# Substitutions in a nanobody against a response regulator receiver protein

The target is a response regulator receiver protein from Aureimonas sp. AU4. Its site consists of two helical stretches and nearby loops.

Target sequence: MTTNDVLKNAADSPIAGKRVLIAEDDFYIAADLAYAFEREGAVVVGPLSTLAEGVAAASSGNPLDGAVLDINLFGERTYPLVDMLRERGVPCVLATGYGRSAIPILYQHIPHHQKPFDSQAVIASLFG

Starting nanobody (VHH): EVQLVESGGGLVQAGGSLRLSCVASGITSSLKSVAWYRQPPGNERDWVATIIGDFTVYADSVKGRFTVSRDNAKNTLYLQMNSLEPEDTATYYCWDLRNQIWGQGTLVTVSS

Predicted starting complex, target first:
């Protein structure tokens, strides 16, 4: 079995086929995150720029394997969205301009990437 | 097993009000995270509102007209719909985020 064995032995990303919600209101940051995840074969839900859009996506019956969330979307804190995703058992990471001390104690266990960040590091912290 | 049952739908004139109920069985605490959706005839389901614990988020199209409330003693979630318009005509569903189950839906028809 020559051809299929070569394809199976290629460096497949562990996130190929994973559905990832991205909630980020900065267009260029959102595009960079989406590109990094999609290049690895993930399916990006979004990028979404408002809390309401994020809540709508997270409230659906559609599968989610992970989420990358800014903690502030146009002045609205995203912690209700974090709570929804936790209720669904969806792993989350925070990718935000805020430092850890600005994050409430209840949410400090969530992996946190302060801007500017490396999108590959975000991917690694979400999926390993 | 968790089941959700919506009720309270019906025919109402524009400007009127209805209160929908979503009753859960087989759950004592899981109605903490529930979404309301609606499906207009011939259209996709649209998100209406979500309650997470004591926090509620509304779609822009219903903000200020619809209110979600919960009665923990009755294991029931309510959607109060005021100032109804024909575009609010839809089958309304509740969705339990934790158990990922839908109710059967209740039809709301708003006539002009």
């Amino acid at each position: 079995m020559t051809t299929n064995d070569v394809l199976k032995n290629a460096a497949d990303s562990p996130i190929a086929g994973k559905r990832v919600l991205i909630a980020e209101d900065d267009f260029y940051i959102a595009a960079d995150l989406a590109y990094a995840f999609e290049r690895e074969g993930a399916v990006v839900v979004g990028p979404l720029s408002t809390l309401a859009e994020g809540v709508a996506a997270a409230s659906s019956g559609n599968p989610l394997d992970g989420a990358v969330l800014d903690i502030n979307l146009f002045g609205e804190r995203t912690y209700p969205l974090v709570d929804m995703l936790r209720e669904r058992g969806v792993p989350c990471v925070l990718a935000t301009g805020y430092g850890r001390s600005a994050i409430p104690i209840l949410y400090q266990h969530i992996p946190h990437h302060q801007k500017p960040f490396d999108s590959q590091a975000v991917i690694a912290s979400l999926f390993g | 097993e968790v089941q959700l049952v919506e009720s309270g739908g019906g025919l109402v004139q524009a400007g009127g009000s209805l209160r929908l109920s979503c009753v859960a069985s087989g759950i004592t605490s899981s109605l903490k995270s529930v979404a309301w959706y609606r499906q207009p005839p011939g259209n996709e389901r649209d998100w209406v509102a979500t309650i997470i614990g004591d926090f509620t988020v509304y779609a822009d199209s219903v903000k200020g007209r619809f209110t979600v409330s919960r009665d923990n003693a009755k294991n029931t979630l309510y959607l109060q719909m005021n100032s109804l318009e024909p575009e609010d005509t839809a089958t309304y569903y509740c969705w339990d985020l934790r158990n990922q189950i839908w109710g059967q839906g209740t039809l709301v028809t708003v006539s002009s």

Every structure and binding outcome here is computed rather than measured. Numbering runs sequentially along each chain and follows no antibody scheme.

At the start, the binder's CDR2 lies against target A52, V55, P80 and M84 and hydrogen-bonds to S59. CDR3 reaches target S59 to G61, M84 and E87, with CDR1 and the framework adding contacts. Each candidate makes substitutions in the incumbent, the best binder so far.

1. Owing to T to L at position 50, the complex is predicted to weaken greatly. Binder T50, in CDR2, rests on target V55 and M84 and hydrogen-bonds to S59. The candidate cannot be placed reliably, perhaps because leucine is bulkier and lacks the hydroxyl.

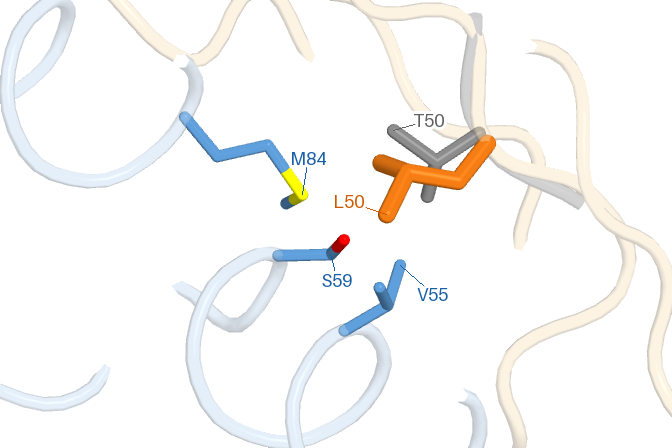
T to L at position 50, overlaid on the earlier pose, with the old side chain gray, the new one orange, and target V55, S59 and M84 blue. Only one of the repeated predictions is pictured each time, with dashes for its possible hydrogen bonds; the text follows the consensus of the predictions, so the two can differ.

2. Due to I to L at position 52, the modelled interaction is undermined. Binder I52, in CDR2, leans on target M84, whereas leucine yields no dependable pose. The two are isomers, so shape probably matters here.

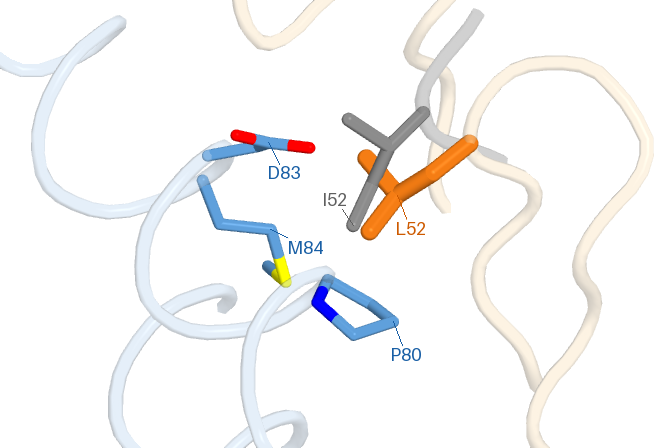
I to L at position 52, with target P80, D83 and M84.

3. With A to S at position 35 and Q to W at position 100, predicted affinity is far lower. Binder A35 (CDR1) only grazes target S59, as Q100 (CDR3) does target R88. No trustworthy pose emerges, and the two effects cannot be separated.

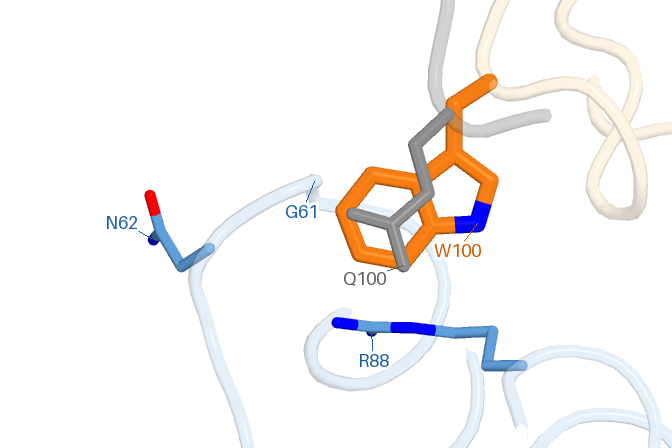
Q to W at position 100, with target G61, N62 and R88.

4. For I to F at position 52, the computed verdict is a much improved binder. Isoleucine meets only target M84, while phenylalanine spans D83, M84 and E87. The broad ring probably covers this helix better, outweighing the contact that binder L97 loses with M84. This candidate becomes the incumbent.

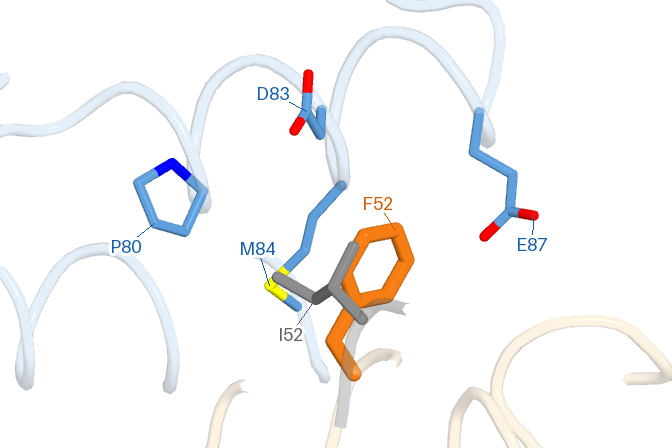
I to F at position 52, with target P80, D83, M84 and E87.

5. With L to I at position 97, the interface is expected to bind better. Either side chain at this CDR3 position sits against target S59, and binder F55 loses touch with target L51, so the contacts do not explain the gain. Branching nearer the backbone may fit better. I97 is carried forward alongside F52.

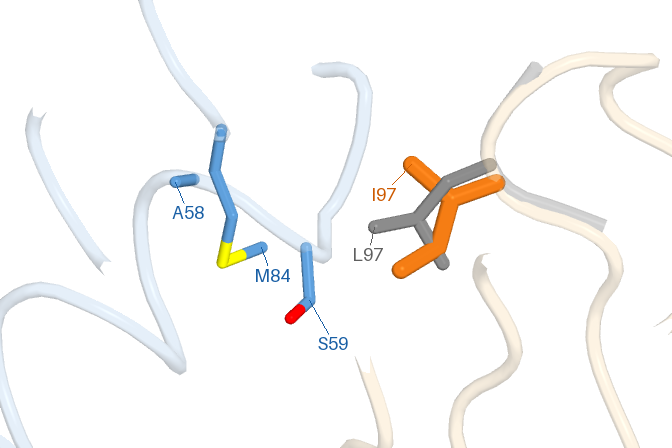
L to I at position 97, with target A58, S59 and M84.

6. Owing to F to I at position 52, the modelled complex weakens sharply. Isoleucine touches target P80 instead of D83, M84 and E87. The binder also shifts, its I97 moving from target S59 to M84 and its W95 losing a hydrogen bond to the S59 backbone. The ring appears to anchor the pose, and it stays.

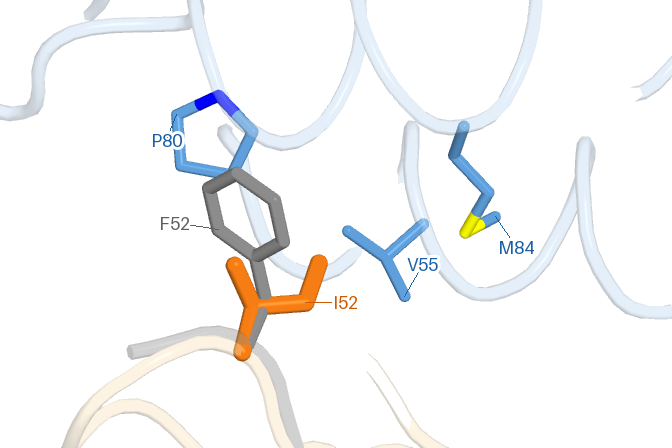
F to I at position 52, the old binder overlaid on the new pose, with target V55, P80 and M84.

7. Due to F to S at position 52, the predicted interaction is severely undermined. Serine keeps target M84 but loses D83 and E87, probably for lack of reach. New contacts elsewhere, including a hydrogen bond from binder S33 to target E87, do not compensate.

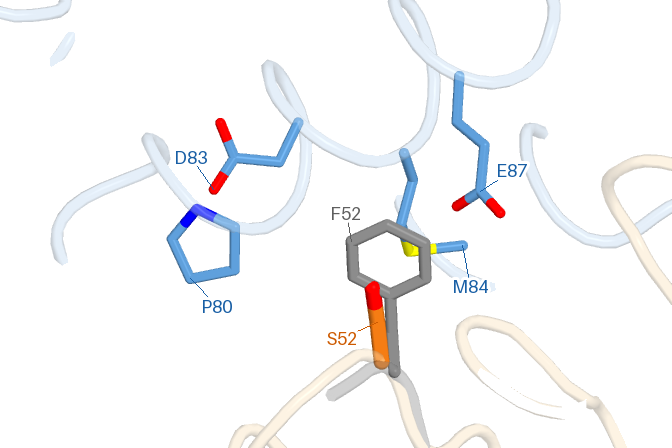
F to S at position 52, with target P80, D83, M84 and E87.

8. With F to V at position 55, computed affinity falls far below the incumbent's. Binder F55, in CDR2, covers target P80 and M84, but valine reaches only P80. Although binder S33 and W95 gain contacts, this nonpolar patch seems to need the larger side chain.

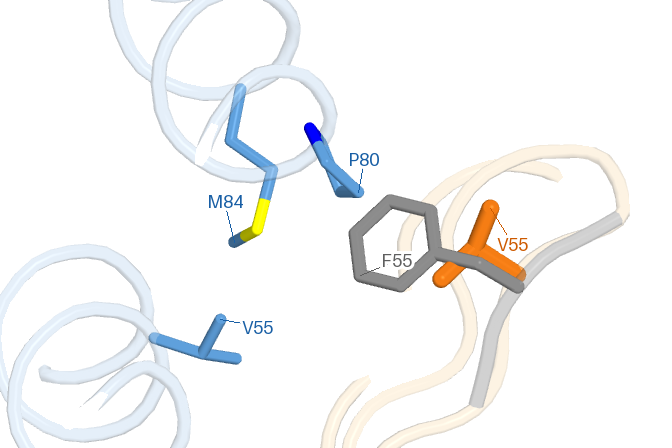
F to V at position 55, with target V55, P80 and M84.

9. For I to A at position 97, the predicted verdict is a badly impaired binder. Isoleucine's contact with target S59 disappears, and alanine finds no lasting partner, presumably being too short. Gains by binder Y37, F55 and W95 do not offset the loss.

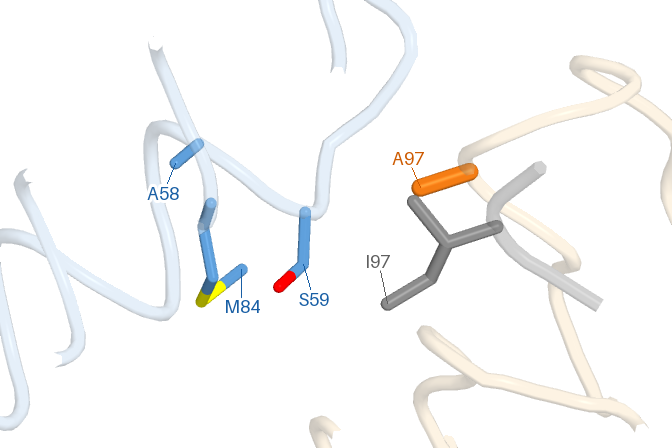
I to A at position 97, with target A58, S59 and M84.

10. With K to D at position 32 and V to E at position 57, the interface is predicted to bind better. Binder position 32, in CDR1, has no persistent target contact before or after. In CDR2, E57 keeps valine's contacts with target A52 and V55, though it brings a negative charge near target E76. Binder F55 gains contacts with target L51 and V55, which may help, but neither substitution can be credited alone. Both enter the incumbent.

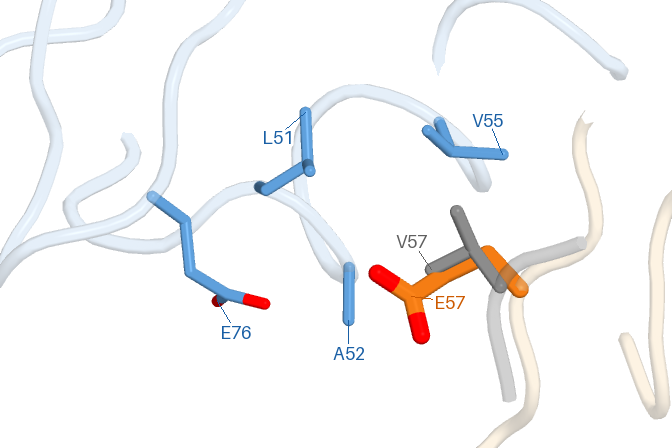
V to E at position 57, with target L51, A52, V55 and E76.

11. Owing to F to S at position 52, now made in the new incumbent, the complex is expected to weaken greatly. Without the ring across target D83, M84 and E87, no reliable pose is found, again suggesting an anchoring role.

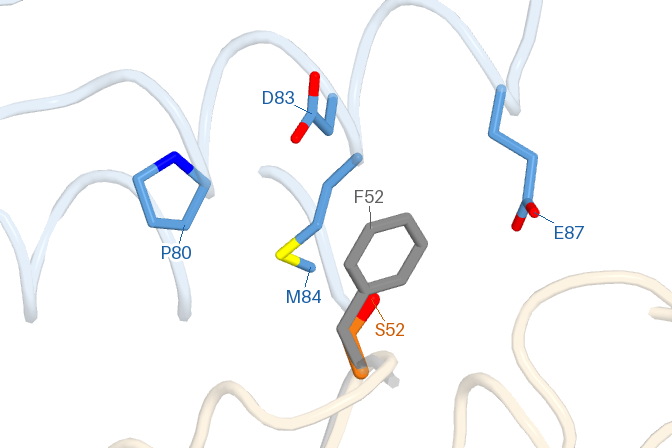
F to S at position 52, overlaid on the earlier pose, with target P80, D83, M84 and E87.

12. Due to T to V at position 50, the computed interaction is heavily undermined. Valine still touches target V55 but cannot hydrogen-bond to S59, and binder E57 loses its contact with V55. Because valine is close to threonine in shape, the missing hydroxyl is the likely cause.

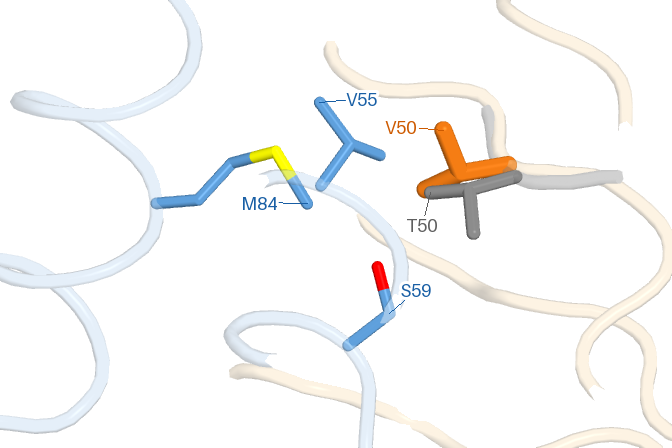
T to V at position 50, with target V55, S59 and M84.

13. With I to H at position 97, predicted affinity is far lower. Histidine gives up the contact with target S59 and holds no other steadily. Its flat, polar ring may suit this spot less than a compact, branched side chain.

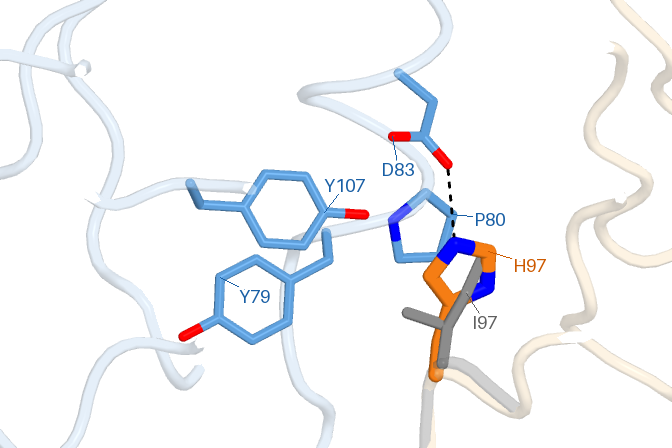
I to H at position 97, the old binder overlaid on the new pose, with target Y79, P80, D83 and Y107.

14. For Y to S at position 58, the modelled verdict is a roughly equivalent binder. Both side chains at this CDR2 position merely brush target A52, so this ring probably adds little to the interface. The incumbent keeps Y58.

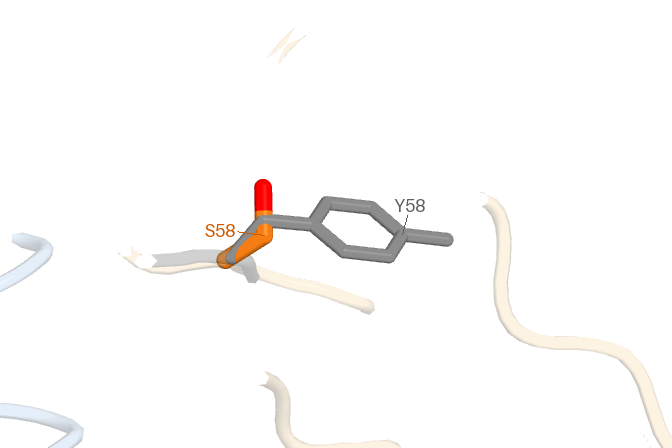
Y to S at position 58, with no target residue near enough to draw.

15. With T to M at position 50, the interface is expected to bind far worse. Threonine touches target V55 and hydrogen-bonds to S59, whereas the candidate has no credible placement. Methionine lacks the hydroxyl and may also be too long.

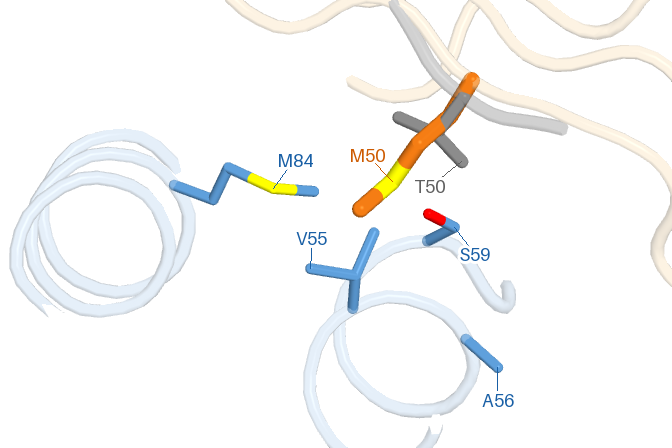
T to M at position 50, overlaid on the earlier pose, with target V55, A56, S59 and M84.

16. Owing to A to Q at position 35, the predicted complex weakens severely. Alanine sits just within reach of target S59, and with glutamine the pose becomes uncertain. A light contact may mark a place with little spare room.

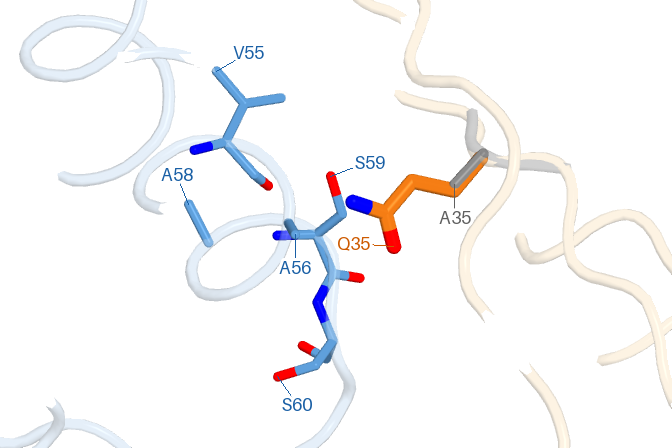
A to Q at position 35, overlaid on the earlier pose, with target V55, A56, A58, S59 and S60.

17. After I to T at position 97, the computed interaction is essentially undisturbed. Threonine keeps the contact with target S59, and binder R98 gains one with target E87. Threonine and isoleucine both branch at the beta carbon, suggesting that shape matters more here than hydrophobicity. The incumbent keeps I97.

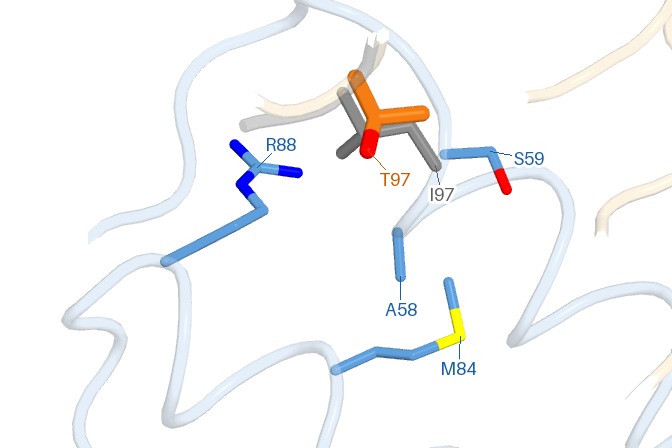
I to T at position 97, with target A58, S59, M84 and R88.

The best design is candidate 10, predicted to bind far better than the start, with a confidently modelled interface. It carries K to D at position 32, I to F at position 52, V to E at position 57 and L to I at position 97.

Final sequence: EVQLVESGGGLVQAGGSLRLSCVASGITSSLDSVAWYRQPPGNERDWVATIFGDFTEYADSVKGRFTVSRDNAKNTLYLQMNSLEPEDTATYYCWDIRNQIWGQGTLVTVSS

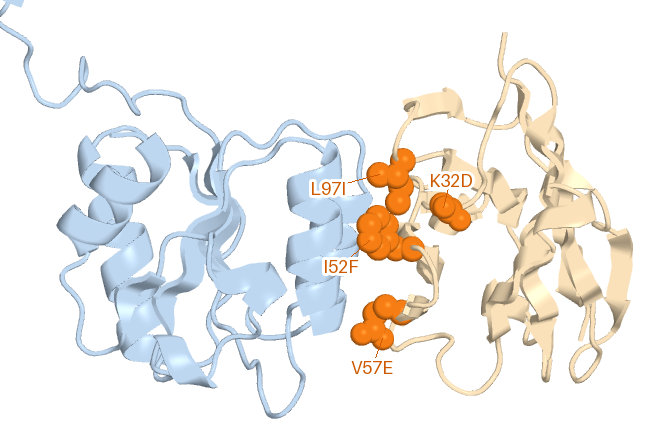
The final complex, with the target pale blue, the binder pale orange, and side chains that differ from the start as orange spheres.

Against this target, the predictions favor two aromatic rings in the binder's CDR2: F52 across target D83, M84 and E87, and F55 on target L51, V55 and P80. Around target S59, they favor the hydrogen-bonding hydroxyl of binder T50, a small alanine at 35, and a beta-branched isoleucine or threonine at 97. Binder D32 and E57 are supported only as a pair.

Three binder residues that were never varied complete the modelled interface. W47 lies on target V55 and A56, W95 hydrogen-bonds to the target's S59 backbone, and R98 forms a salt bridge with target E87.

Binder position 58 tolerates serine, but the predictions argue against smaller side chains at 52 or 55, nonpolar replacements at 50, glutamine at 35, and alanine or histidine at 97.